Student: The target is a domain of collagen alpha-1(XXI), UniProt Q96P44: GFDILLGLDVNKKVKKRIQLSPKKIKGYEVTSKVDLSELTSNVFPEGLPPSYVFVSTQRFKVKKIWDLWRILTIDGRPQIAVTLNGVDKILLFTTTSVINGSQVVTFANPQVKTLFDEGWHQIRLLVTEQDVTLYIDDQQIENKPLHPVLGILINGQTQIGKYSGKEETVQFDVQKLRIYCDP

The starting nanobody is: EVQLVESGGGVVQPGGSLRLSCAASGFTFSDYALYWYRQAAGIERELIASIYSGGSTYYVDSVKGRFTISRDNSENTMYLQMNSLRAEDTGLYYCARVEYTYTSGTYTYFDYWGQGTLVTVSS

Computed backbone of the complex, before any changes:
């Protein structure tokens, strides 16, 4: 698997830590002054397989549209993104597509709105060659089909916690942000 | 209201150097990645270098090692230092800012371009 927090040097870039509970270890308090970006070739030197699992644990107060995780082309366009739309309280998953270069899957089930209650939530996206399934706090929410994917270009940047379309960092707290590749 | 203005182009001999500038206004400069593109006659624009708000850079292979992109956030200006210029570097050089937003179930892209500055490399 890949630890995106480690890959972006979050432990060096984010000074403040959060004790989650008496038995839980620390999280990171990300401020707007921090730049959580790295060359994709340094984080994912072999790219990503067509099937993988994305897992994140975060809390946030942001009411705008922001990318929890994104992989950009060299000209700044998303190839992969997990987007939290605070305006409509929905989750978007962007990935590559053989048809149009990219595709966007919208998760608008009412249960998705719980992500926006300012509490800690786990997001799990199970991505296969045929579909993507959203889980929130270990509950399966929705499964949606995917068109066949392309590989990613690794010559751009991988980033976490950015407003969509901008390089401005979102203020949020994060405990976990990982990719698991099935053996 | 977004404005990007390139300057510093000119005529130079092979092996020479030029420094291009891109003055930006109408937006919060430090919030955006910025890009240099070039366009030779009869060819579509090509990306040649990128600089992100944190200072990380990318170069296409044809300019890597010869060109250096930089930015000065206090002066709202991006630069391209071009060394060891070759005839194939001749063209119109544009600075660009890309914006995207989510609307209607997909991303909508807005590319902001300057007017370009001409670089001619000839013996």
């Amino acid at each position: 698997g890949f630890d995106i927090l480690l890959g972006l040097d979050v432990n060096k870039k984010v000074k403040k830590r959060i004790q989650l509970s008496p038995k839980k270890i620390k999280g990171y308090e990300v401020t707007s002054k921090v730049d959580l970006s790295e060359l994709t070739s340094n984080v994912f030197p072999e790219g990503l397989p067509p099937s993988y699992v994305f897992v994140s644990t975060q809390r946030f107060k942001v009411k705008k549209i922001w990318d929890l995780w994104r992989i950009l082309t060299i000209d700044g366009r998303p190839q992969i993104a997990v987007t939290l739309n605070g305006v409509d309280k929905i989750l978007l998953f962007t990935t590559t597509s053989v048809i149009n270069g990219s595709q966007v899957v919208t998760f608008a089930n009412p249960q998705v709105k719980t992500l926006f209650d300012e509490g800690w939530h786990q997001i799990r996206l199970l991505v296969t060659e045929q579909d993507v399934t959203l889980y929130i706090d270990d509950q399966q929410i929705e499964n949606k089909p995917l068109h066949p994917v392309l590989g990613i270009l690794i010559n751009g940047q991988t980033q976490i916690g950015k407003y969509s379309g901008k390089e401005e960092t979102v203020q949020f707290d994060v405990q976990k942000l990982r990719i698991y590749c099935d053996p | 209201e977004v404005q990007l203005v390139e300057s510093g182009g000119g005529v130079v001999q092979p092996g020479g150097s030029l420094r291009l500038s891109c003055a930006a206004s109408g937006f919060t400069f430090s919030d955006y990645a910025l890009y240099w593109y070039r366009q030779a006659a009869g060819i579509e624009r090509e990306l040649i270098a990128s600089i992100y708000s944190g200072g990380s850079t990318y170069y296409v292979d044809s300019v890597k090692g010869r060109f250096t992109i930089s930015r000065d956030n206090s002066e709202n200006t991006m630069y391209l230092q071009m060394n060891s210029l070759r005839a194939e570097d001749t063209g119109l050089y544009y600075c660009a800012r890309v914006e995207y937003t989510y609307t209607s179930g997909t991303y909508t892209y807005f590319d902001y371009w300057g007017q370009g500055t001409l670089v001619t490399v000839s013996s």

Tutor: All structures and binding changes here are computed predictions, not measurements.

Student: Numbering each chain sequentially, binder Y32 rests on target K166, Y102 on L92 and V104, and Y107 on P78, T94 and V104. Do Y32Q, Y102K and Y107Q together compromise predicted binding?

Tutor: Yes, severely, and no reliable pose emerges. Losing aromatic packing and hydrogen bonds to target T106 and T94 may explain it, but no replacement can be singled out.

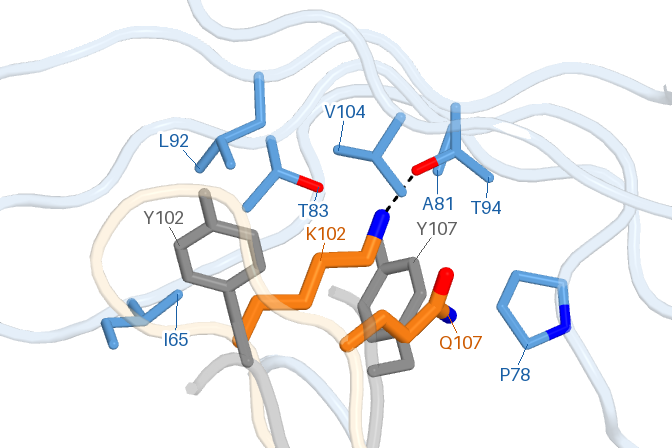
Y102K and Y107Q near target P78, L92, T94 and V104, with old side chains gray, new ones orange and target residues blue. These views use one predicted model apiece and draw its polar contacts as dashes; a bond that most other predictions lack is treated as absent in the text.

Student: Binder A33 touches target E167, and Y58 touches I74 and N155. True or false: the A33R, Y58N mutant is predicted to bind less tightly than the start.

Tutor: True. N58 hydrogen-bonds to target Q157 and the N155 backbone. R33 pairs with E167 but nears positive target R70, and three contacts elsewhere disappear, suggesting repulsion or crowding.

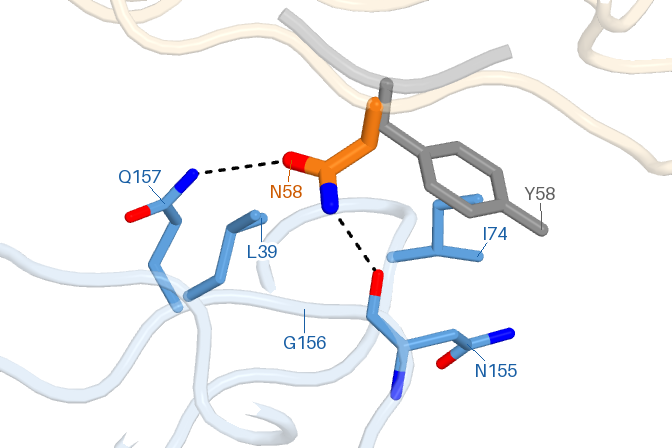
Y58N near target I74, N155 and Q157.

Student: Assess whether A33R alone, at that E167 contact, damages predicted binding.

Tutor: It does, badly, leaving no dependable pose. Arginine seems a poor fit, and Y58N apparently softened the harm.

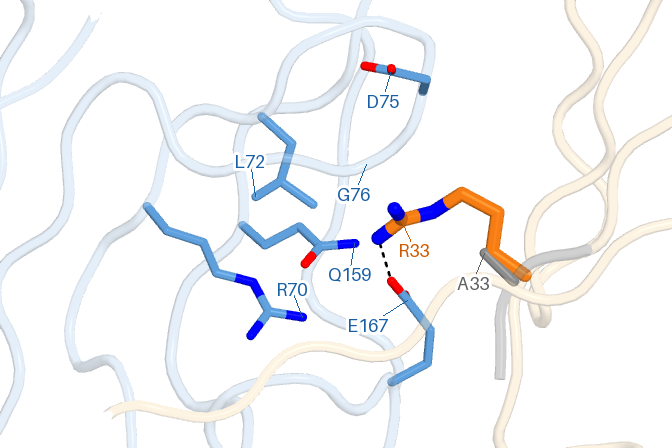
A33R near target R70, L72 and E167.

Student: At those same two sites, would A33Y with Y58N be a gain or a loss?

Tutor: A large predicted loss, with the binder's placement uncertain. Tyrosine is uncharged, so bulk at 33 is the likelier shared problem.

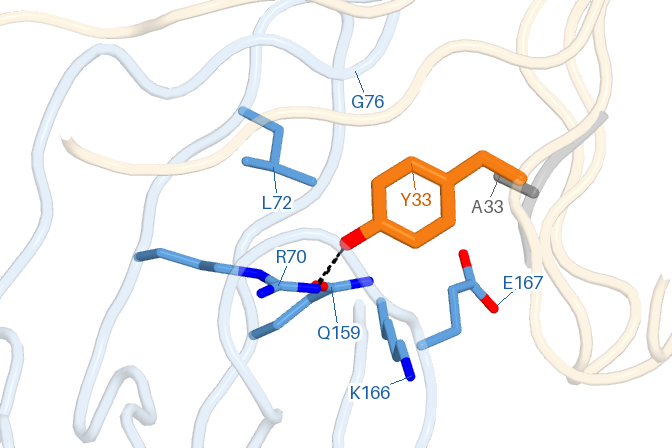
A33Y near target R70, K166 and E167.

Student: Binder S104 has no steady contact, and G105 grazes target V104. Do S104G and G105S, with Y58N beside target I74, compromise binding?

Tutor: No, predicted binding improves, making this the best design so far. N58 keeps I74 and hydrogen-bonds to target Q157 and the N155 backbone. The other replacements add no contacts, so N58 plausibly helps, though loop shape could matter too.

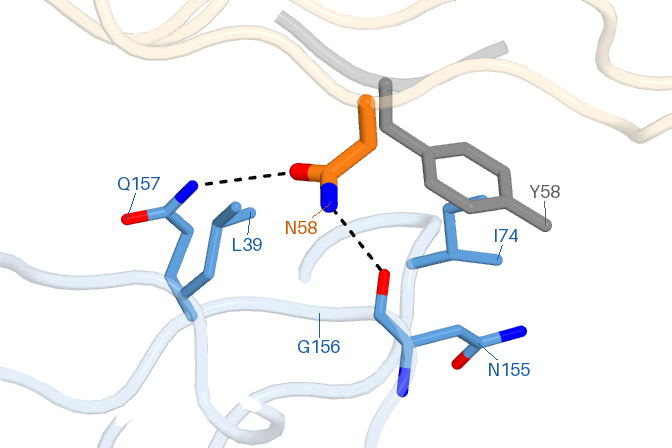
Y58N beside target I74, N155 and Q157.

Student: Binder Y32 lies against target K166. True or false: adding Y32W weakens predicted binding.

Tutor: False; it is roughly equal, and Y32 stays. Tryptophan also leans on K166, so either ring seems adequate.

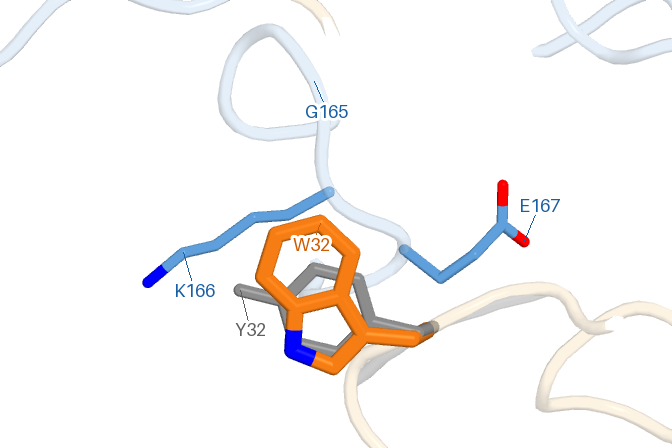
Y32W near target G165, K166 and E167.

Student: Assess whether A33H, at target E167, damages binding when combined with G104S and S105G, where contact is minimal.

Tutor: It does; predicted binding suffers greatly, with no trustworthy pose. The reversions complicate the reading, but a large residue at 33 again looks unwelcome.

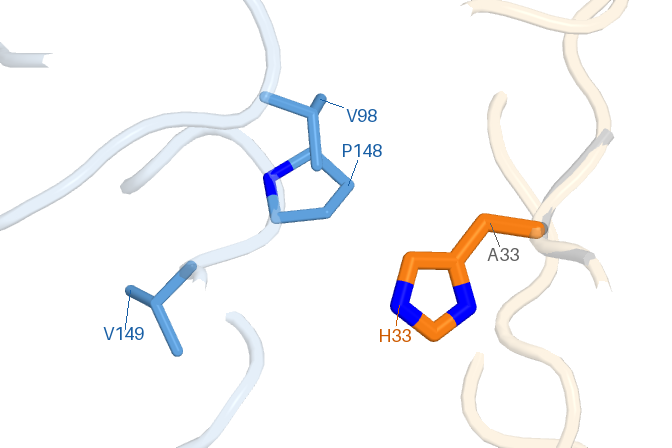
A33H, with the old binder laid onto the new pose, near target V98, P148 and V149.

Student: Binder D31 shares a backbone hydrogen bond with target E167 and sits near like-charged E168. Would D31S plus A33S, also at E167, be a gain or a loss?

Tutor: Probably a loss, as modelled. S33 hydrogen-bonds to target Q157 and E167, but S31 loses the backbone bond, and binder Y32 shifts from K166 to E167 and E168. The rearrangement may cost more than it returns.

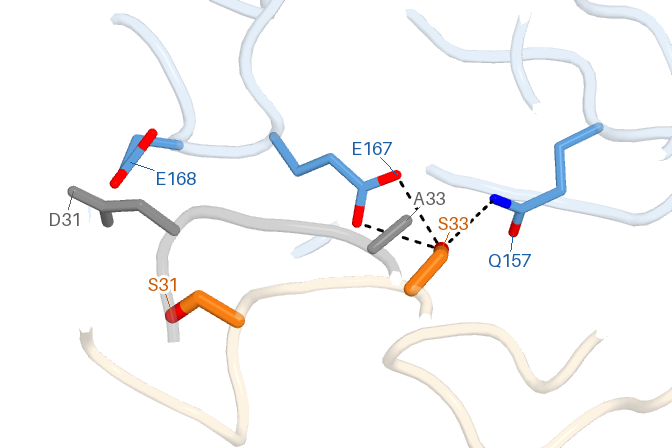
D31S and A33S near target Q157, E167 and E168.

Student: Binder V98 only brushes target D75 and G165. Does V98K, together with D31S at E167, compromise binding?

Tutor: No, it's a slight predicted improvement, and both carry forward. S31 keeps the backbone bond without repelling E168, while K98 forms a salt bridge with D75, albeit near positive target R77. Either charge change could help.

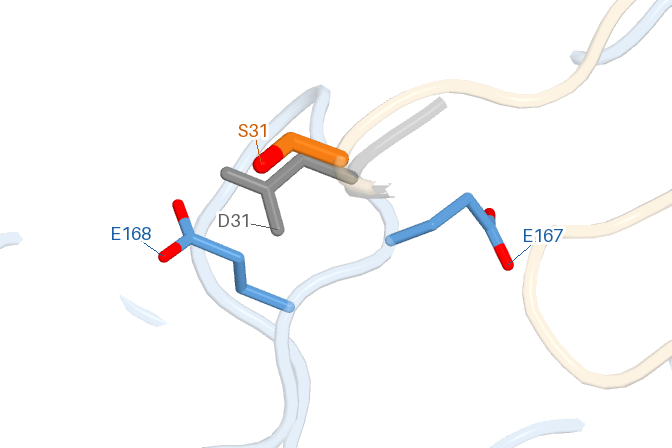
D31S near target E167 and E168.

Student: Binder S56 skims target S37 and Q157, while N58 contacts I74, N155, G156 and Q157. True or false: the S56Y, N58Y mutant binds less tightly than the best design so far.

Tutor: True, by prediction. Y56 adds packing and a hydrogen bond to target E38, but Y58 lacks asparagine's hydrogen bonds, and binder Y107 loses its P78 contact and T94 bond. Those losses may dominate.

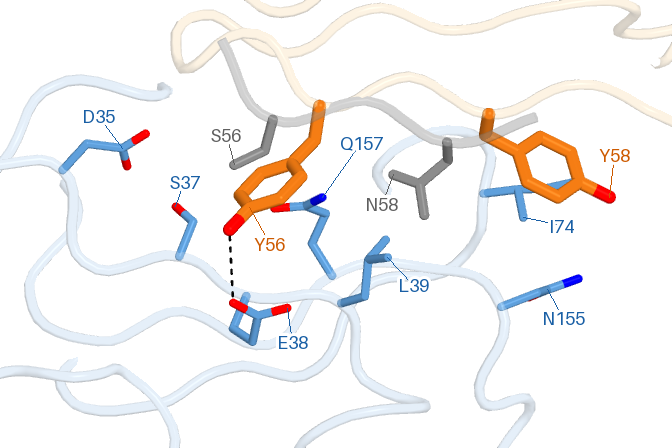
S56Y and N58Y near target E38, I74, N155 and Q157.

Student: Assess whether A33S, against target E167, and S56H, at that faint S37 and Q157 contact, damage binding.

Tutor: They don't; predicted binding improves, and both are kept. S33 hydrogen-bonds to Q157 and E167, while H56 bonds to target E38 and rests on L39. Since A33S brought no gain earlier, H56 may be responsible, but the background differs too.

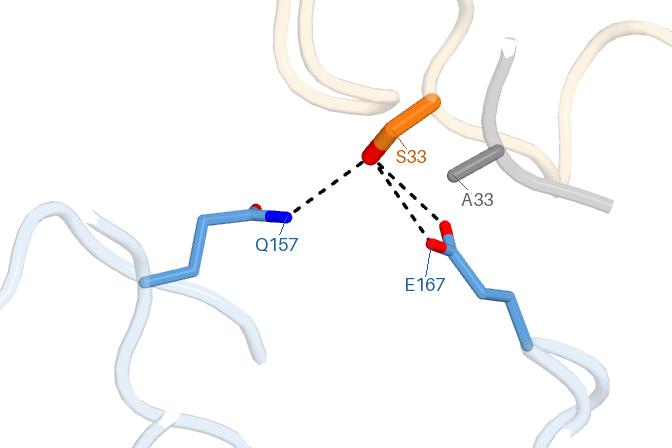
A33S near target Q157 and E167.

Student: Binder G54 hardly reaches target D35, and S105 grazes V104. Would G54S with S105G be a gain or a loss?

Tutor: Neither, in the prediction, so they aren't kept. Both positions remain peripheral. Binder Y102 gains a hydrogen bond to target T106 while H56 loses its bond to E38, perhaps an even trade.

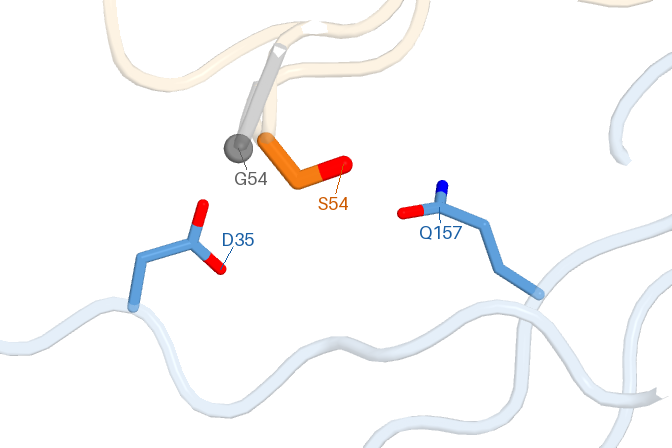
G54S near target D35 and Q157.

Student: Binder S50 now just brushes target I74. Does S50A, with G54S beside D35, compromise binding?

Tutor: Yes, predicted binding falls. Both new residues make only faint contact, while binder Y32 loses its packing. G54S seemed tolerated before, casting suspicion on S50A, though the local contacts don't explain why.

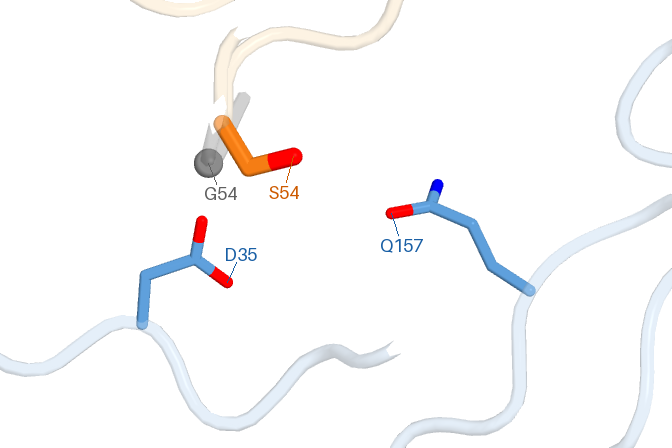
G54S beside target D35 and Q157.

Student: Binder Y100 lies against target P78 and G165, sharing a backbone hydrogen bond with G165. True or false: Y100L weakens binding.

Tutor: True; predicted binding is far weaker, with no credible pose. Leucine is hydrophobic but presumably cannot replace tyrosine's broad ring or its hydroxyl.

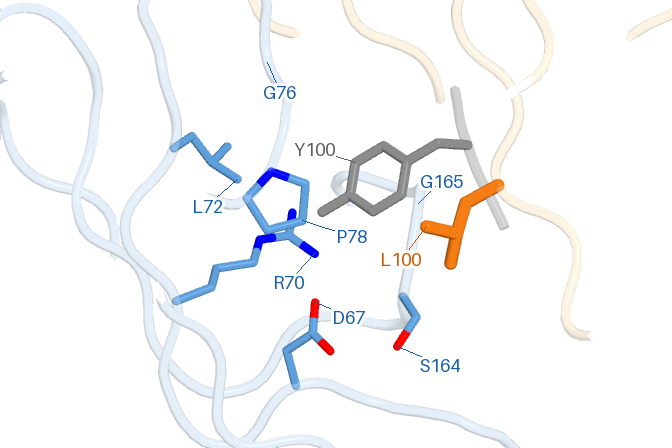
Y100L near target D67, R70, P78 and G165.

Student: Which design is best overall?

Tutor: The one carrying D31S, A33S, S56H, Y58N, V98K, S104G and G105S, predicted to bind far better than the start: EVQLVESGGGVVQPGGSLRLSCAASGFTFSSYSLYWYRQAAGIERELIASIYSGGHTNYVDSVKGRFTISRDNSENTMYLQMNSLRAEDTGLYYCARKEYTYTGSTYTYFDYWGQGTLVTVSS

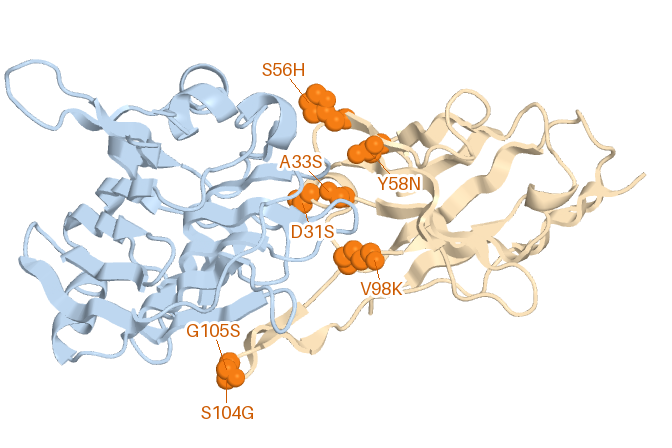
The final complex, with the target pale blue, the binder pale orange and side chains that differ from the start as orange spheres.

Student: What does this target want from a binder?

Tutor: The predictions favor tyrosines in CDR3: most clearly Y100 against target P78 and G165, and probably Y102 on L92 and Y107 on P78, T94 and V104. Binder position 32 accepts tyrosine or tryptophan against target K166.

Around these, they favor polar partners: binder N58 by the target's N155 backbone, H56 by E38 and L39, and perhaps K98 near D75 and a neutral residue at 31 near E168, although these gains all come in combinations. Binder E99 and D111 form salt bridges with target K166 and R77.

They also favor keeping binder position 33 small, as alanine or serine, beside target E167. They disfavor bulk there, leucine at 100, replacing several interface tyrosines at once, pairing tyrosines at 56 and 58, and possibly alanine at 50.